# Nanobody mutants against a Helicobacter VacJ family lipoprotein

Target sequence: MFKGLILGILLTFSISVYAQDSADFLQDFEQEYSIKKSNDPLYDYNHFIHRVNWGFYDYALNPLLNTYNKAIPLGYRYGIYNFFENLTSPLRFLAHLLAFQPKEAMDELGRFALNSSAGILGLFDVASQNGLYSHKIDFGVTFGKWGIGSGAYLVLPILGPSSIRDTIAIPLNALANPTTYLNPTSLSVASSAFKEFNYIAYHKDTIDSLRQGAIGDDYILMRAAYFQRRNELIKGDL

Starting nanobody, numbered sequentially along the chain: DVQLQESGGGLVQAGGSLRLSCAASGSTSDFYIRGWWRQAPGKEREFVARINSKGNTYLADSVKGRFTISIDSAENTLALQMNRLKPEDTAVYYCFAVSELIYWGQGTQVTVSS

Co-folded model of the target and the binder:
């Protein structure tokens, strides 16, 4: 995991050097859209990494996702999603406690208890069927609830849209994720990668729809959707 | 604070046409993308069409060839021309606009009778 992250950082740095010449072309393009007032001071970097992430999706992930979706019915993909959501209940419990939301924390504990037992380790979301709904949260949202602003928009290599606040929260979210503690480390990495792969596979139709716009449209849509989602989570509307 | 208002919805027979309009209560110069979503009773919200500030359009496969999205330059309003309507097109149609955030309209009912 650390070696792959370091290599990704080094590749991003090298690409950023070459992208400086490309950034001059993008500055002319950016003037047409008049986006100077957005909270996107790192637009040139973000747009470049956005294109890199789509390249990775198209050439590396997409064939694997298509095969997986043909082999694994939607119901199983949803069950796997529910299993991992249940597994991350400790993260949501701690995040709600630190946000001073004990009711929501207890609801997550109740969901964990019910879905782990009657839901067969979370494969079935029995809690939601009985009106006990999830309160989605992570430590980035907790920081937002404390009044910490998002800072600049930041697209992470492979990981996608984020912000300064939410990027700083990534290590804290990882520490509260039980998959981080699996032995050996290769199992921990494989489990986390499979969780994200299954999530992407489950939402593939939505992700593919973003590819069908003109160049630049998918970036603007993803940026707006990211901030909308984060603002709604911080307000508690979701 | 931007407010979007849809108009032009109603009842129409299968094969008929409707034209939806969407007006914004403020300046539209900050909108990068405008478009339409719909939600049929008991179904999830479905993307219909979008148009960017350059005039490039994208339509969902289910409505491609039947619907046209445009911006009326005289009134600076977003329009959705719906032709050859089918009963499956029955839904509440929502206008949306994208700037730093996504703004939604209140919705207008479109009913297509067989």
């Amino acid at each position: 995991m650390f070696k792959g992250l370091i290599l990704g950082i080094l590749l991003t740095f090298s690409i950023s050097v070459y992208a400086q010449d490309s950034a001059d072309f993008l500055q002319d393009f950016e003037q047409e859209y008049s986006i100077k007032k957005s909270n996107d001071p790192l637009y040139d970097y973000n747009h470049f990494i956005h294109r890199v992430n789509w390249g990775f999706y198209d050439y590396a992930l997409n064939p694997l996702l298509n095969t997986y979706n043909k082999a694994i019915p939607l119901g199983y993909r949803y069950g796997i999603y529910n299993f991992f959501e249940n597994l991350t209940s400790p993260l949501r419990f701690l995040a709600h406690l630190l946000a001073f939301q004990p009711k929501e924390a207890m609801d997550e504990l109740g969901r964990f208890a019910l879905n782990s037992s009657a839901g067969i380790l979370g494969l079935f979301d029995v809690a939601s069927q009985n009106g006990l709904y999830s309160h989605k949260i992570d430590f980035g949202v907790t920081f937002g609830k404390w009044g910490i602003g998002s800072g600049a928009y930041l697209v992470l290599p492979i990981l996608g849209p984020s912000s300064i606040r939410d990027t700083i929260a990534i290590p804290l979210n990882a520490l509260a994720n039980p998959t981080t503690y699996l032995n050996p480390t290769s199992l921990s990495v494989a489990s986390s990668a499979f969780k994200e792969f299954n999530y992407i596979a489950y939402h593939k139709d939505t992700i593919d729809s973003l590819r069908q716009g003109a160049i630049g449209d998918d970036y603007i849509l993803m940026r707006a959707a990211y901030f909308q989602r984060r603002n709604e989570l911080i307000k508690g509307d979701l | 604070d931007v407010q979007l208002q849809e108009s032009g919805g109603g009842l129409v027979q299968a094969g008929g046409s409707l034209r939806l309009s969407c007006a914004a209560s403020g300046s539209t110069s900050d909108f990068y993308i405008r478009g339409w979503w719909r939600q049929a009773p008991g179904k999830e919200r479905e993307f219909v069409a979008r148009i960017n500030s350059k005039g490039n359009t994208y339509l969902a496969d289910s409505v491609k060839g039947r619907f046209t999205i445009s911006i009326d330059s005289a009134e600076n309003t977003l329009a959705l021309q719906m032709n050859r309507l089918k009963p499956e097109d029955t839904a509440v149609y929502y206008c949306f606009a994208v700037s730093e955030l996504i703004y939604w309209g209140q919705g207008t009912q479109v009913t297509v009778s067989s």

All structures and binding effects here are model predictions, and experiments might show otherwise.

## V98H

The first mutant carried V98H in CDR3. The starting parent had no reliable docking position, so V98 had no assignable contacts. Relative to the parent, the mutation was computed to be negative for binding. The mutant also lacked a reliable position, leaving the result unexplained.

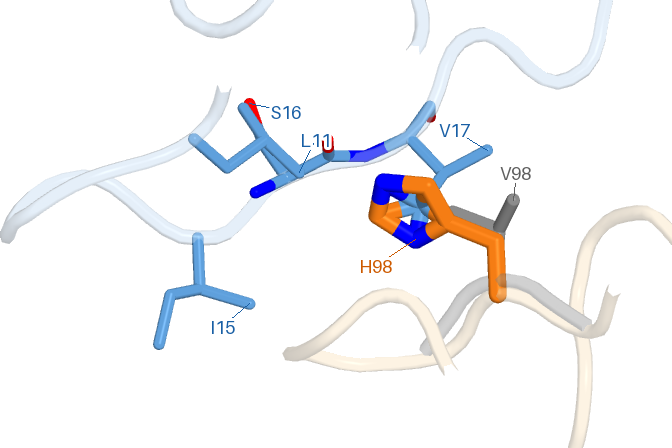
V98H with target L11, I15, S16 and V17, showing the old side chain in gray, the new one in orange and the target in blue. Dashes in these pictures mark polar contacts in a single prediction; the discussion ignores those that don't recur across predictions.

## V98F

V98F placed an aromatic ring at the same CDR3 position. The mutant's predicted hold on the target was looser than the parent's. Its placement remained uncertain, so no contact could account for this.

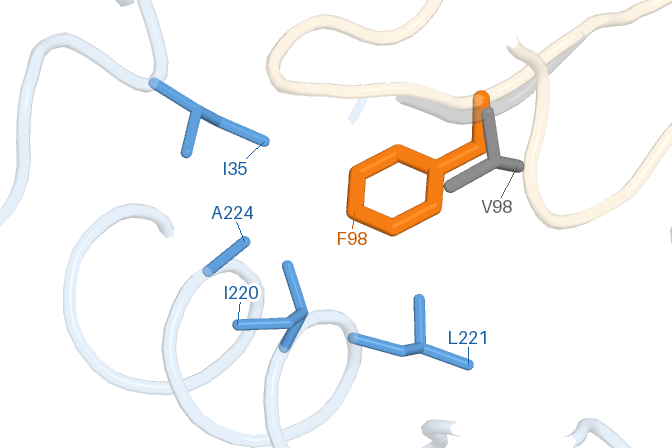
V98F with target I35, I220, L221 and A224.

## Y32G and S53F

Y32G removed a ring from CDR1 and S53F added one to CDR2, at positions with no established partners. Introducing the pair lowered predicted affinity. No credible binding mode emerged, and the two effects could not be separated.

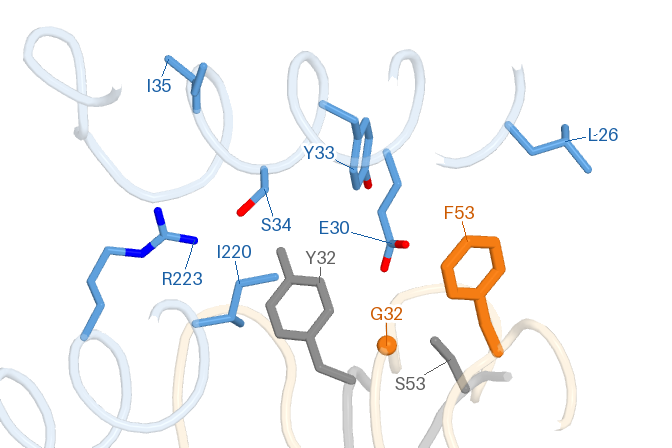
Y32G and S53F with target residues including E30, Y33, I220 and R223.

## N52S and I102S

N52S in CDR2 and I102S in CDR3 put serine in place of two residues whose contacts were likewise undefined. The computed effect on binding was negative. The complex was still too uncertain to suggest a cause.

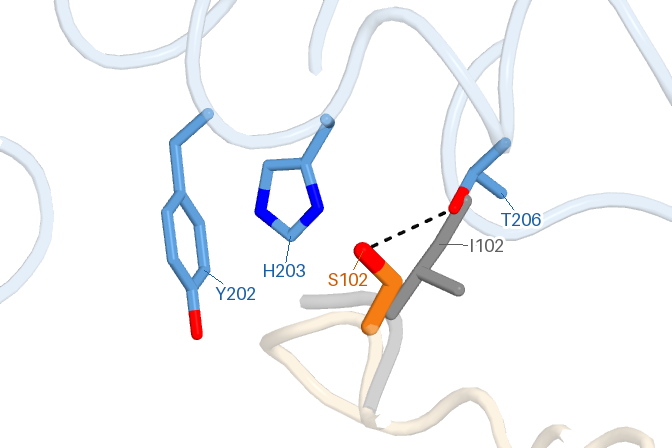
I102S with target Y202, H203 and T206.

## Y32E

Y32E exchanged the CDR1 tyrosine, which had no defined partner, for an acid. The modelled hold was firmer than the parent's, and this mutant became the new parent. The nanobody now docked in a defined way, with E32 forming salt bridges to target K37 and R223 and resting against I220. This basic patch probably rewarded a negative charge that neither tyrosine nor glycine could supply.

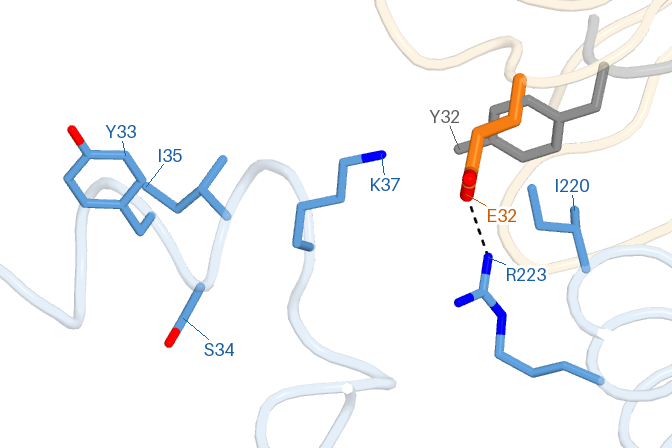
Y32E with target residues including K37, I220 and R223.

## Y58F and I102V

Y58F removed the hydroxyl from a CDR2 ring lying against target I215 and G216. I102V shortened a residue that contacted target A224 and A225 and hydrogen-bonded through its backbone to Q228. Together they sharply lowered predicted affinity. The defined binding mode disappeared, and either mutation could have been responsible.

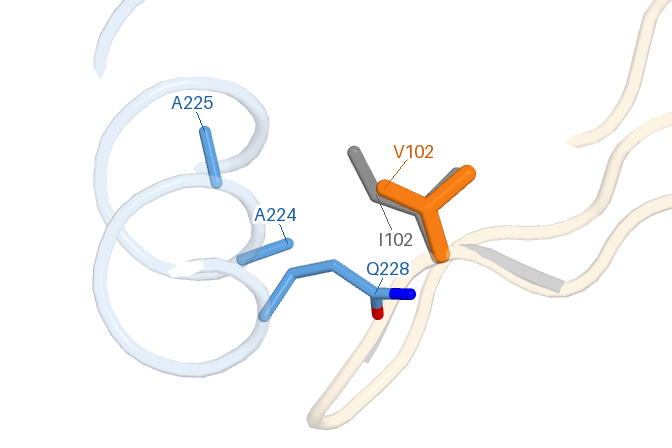
I102V with target A224, A225 and Q228.

## I102W

I102W put a much larger side chain where isoleucine met target A224 and A225. It was computed to be unfavorable for binding. The mutant could not be placed reliably, perhaps because an indole was too bulky to sit so close to the target helix.

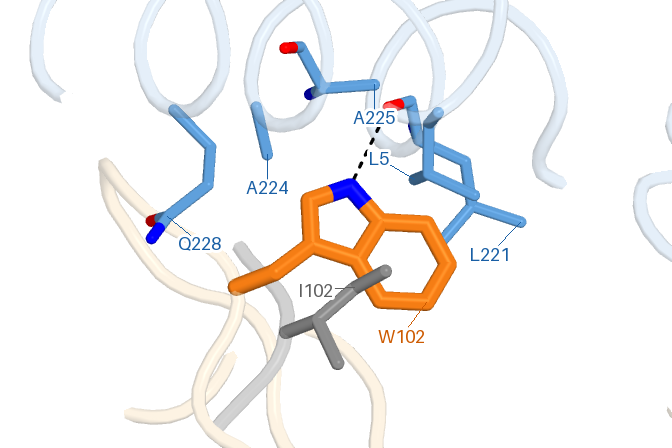
I102W with target residues including A224, A225 and Q228.

## L101Y and I102L

L101Y replaced a CDR3 leucine touching target F227, while I102L moved the branch point of the side chain beside A224 and A225. The predicted hold was far looser than the parent's. No dependable docking survived, which suggested that at least one of these positions was sensitive to shape.

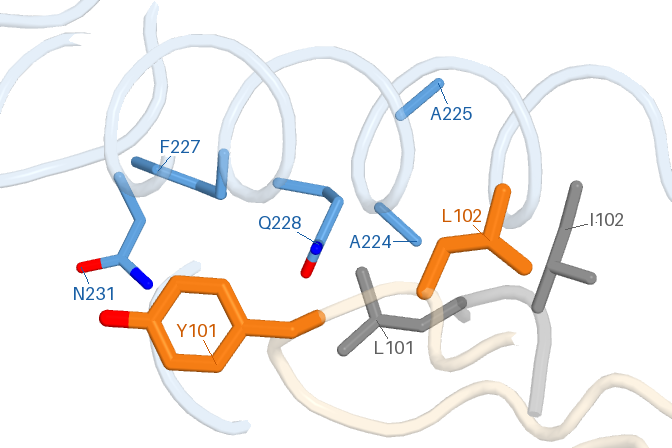
L101Y and I102L with target A224, A225, F227, Q228 and N231.

## Y58W

Y58W enlarged the ring that lay on target I215 and G216. The mutation reduced predicted affinity. The nanobody shifted, and W58 hydrogen-bonded to the backbone of I215 while contacting G216 and D217. These contacts did not explain the decline, although the shift may have worsened the fit elsewhere.

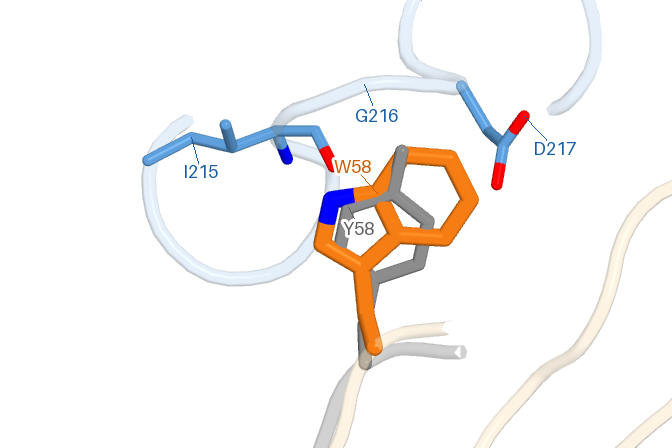
Y58W with target I215, G216 and D217.

## R50K

R50K altered a CDR2 arginine that hydrogen-bonded to the backbone of target G213 and I215, lay against A214 and formed a salt bridge with D217. The computed effect on binding was strongly negative, and the complex lost its defined arrangement. Lysine kept the charge but probably could not replace the guanidinium group, which can donate hydrogen bonds in several directions at once.

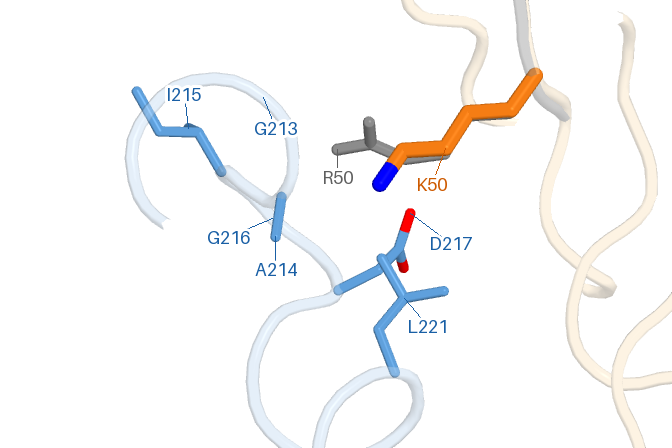
R50K with the target segment G213 to D217 and L221.

## T28D and E100Y

T28D changed a CDR1 residue with no persistent target contact, and E100Y replaced a CDR3 glutamate hydrogen-bonded to target N39. The modelled hold was firmer than the parent's, and both mutations were carried forward. In a shifted complex, Y100 lay against N39 and F227, D28 made no lasting contact, and I102 lost touch with target A225. Added packing on F227 may have helped, but neither mutation was tested alone.

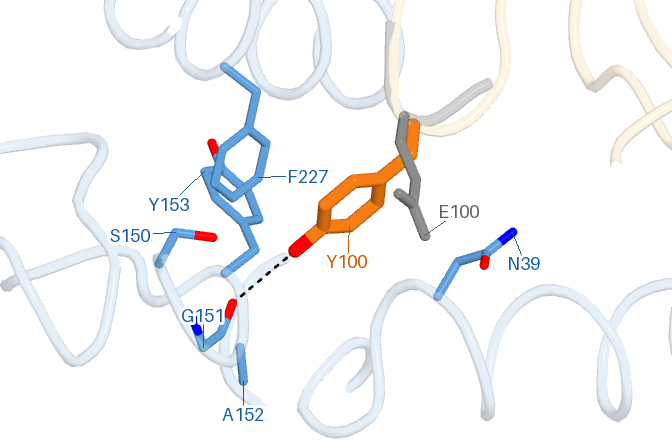
E100Y with target residues including N39, S150, G151 and F227.

## L101Y and I102V

L101Y was combined with I102V in a parent where L101 touched target F227 and I102 engaged A224 and Q228. The pair lowered predicted affinity. The nanobody moved, and Y101 reached both F227 and N231, but V102 only grazed A224 and Q228, and Y58 left target I215. Those losses may have outweighed the tyrosine's extra reach.

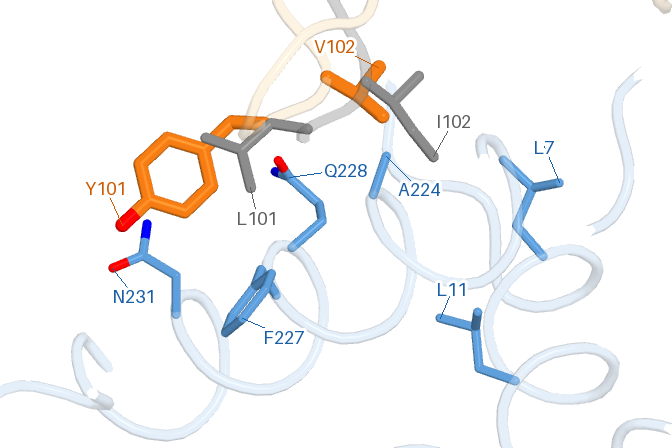
L101Y and I102V with target residues including A224, F227, Q228 and N231.

## Y100R

Y100R replaced the ring lying against target N39 and F227 with a long, basic side chain. It was computed to be positive for binding, and the mutant became the parent. After a shift in docking, R100 kept contact with F227 and hydrogen-bonded to target S150 and the backbone of G151. Arginine seemed to combine packing with a polar link to a loop that glutamate and tyrosine had not engaged.

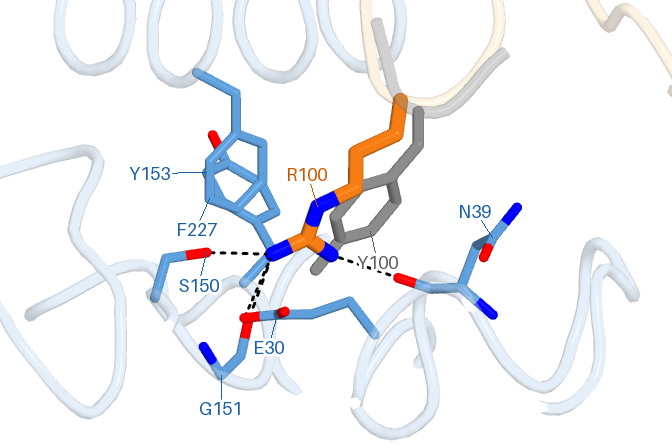
Y100R with target residues including N39, S150, G151 and F227.

## I102L

I102L alone changed the residue that rested on target A224 and made a backbone hydrogen bond to Q228. The predicted hold was far looser than the parent's. The nanobody shifted, leaving L102 scarcely in contact with either residue. Isoleucine's particular shape probably seated this stretch of CDR3 in a way that hydrophobicity alone could not.

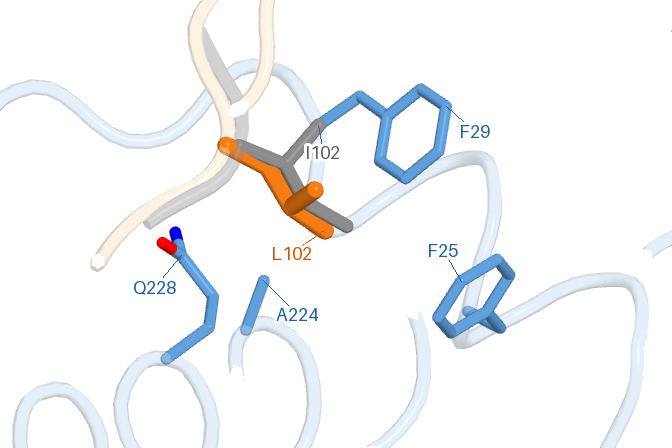
I102L with target F25, F29, A224 and Q228.

## The design with T28D, Y32E and E100R

The best design carried these three mutations relative to the start. It was predicted to bind far better than the starting nanobody, with moderate confidence in the modelled interface.

Final sequence: DVQLQESGGGLVQAGGSLRLSCAASGSDSDFEIRGWWRQAPGKEREFVARINSKGNTYLADSVKGRFTISIDSAENTLALQMNRLKPEDTAVYYCFAVSRLIYWGQGTQVTVSS

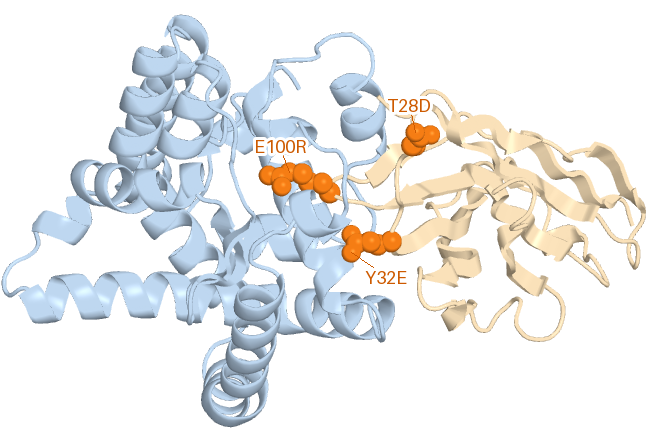
The final complex, with the target in pale blue, the nanobody in pale orange and mutated side chains as orange spheres.

## What the predictions favored

The predictions favored a binder spanning the target's I215–D217 loop and the helical face from I220 to Q228. An acid at nanobody position 32 paired with target R223 and lay against K36 and I220, while hydrophobic I33 covered D217, I220 and L221. At the loop, nanobody R50 bound target D217 and nearby backbone, N52 added a hydrogen bond to D217, and Y58 covered I215 and G216. In CDR3, arginine at position 100 linked to target S150 and G151 and shared F227 with L101, while I102 fitted against A224 and bonded to Q228.

The models disfavored lysine at nanobody position 50, tryptophan at 58, and leucine or tryptophan at 102. Histidine and phenylalanine at 98 also fared poorly, though only in the starting background. Y58F, L101Y and I102V were unfavorable in the pairs tested, with their individual effects unresolved. Even conservative exchanges of R50 and I102 were predicted to be costly.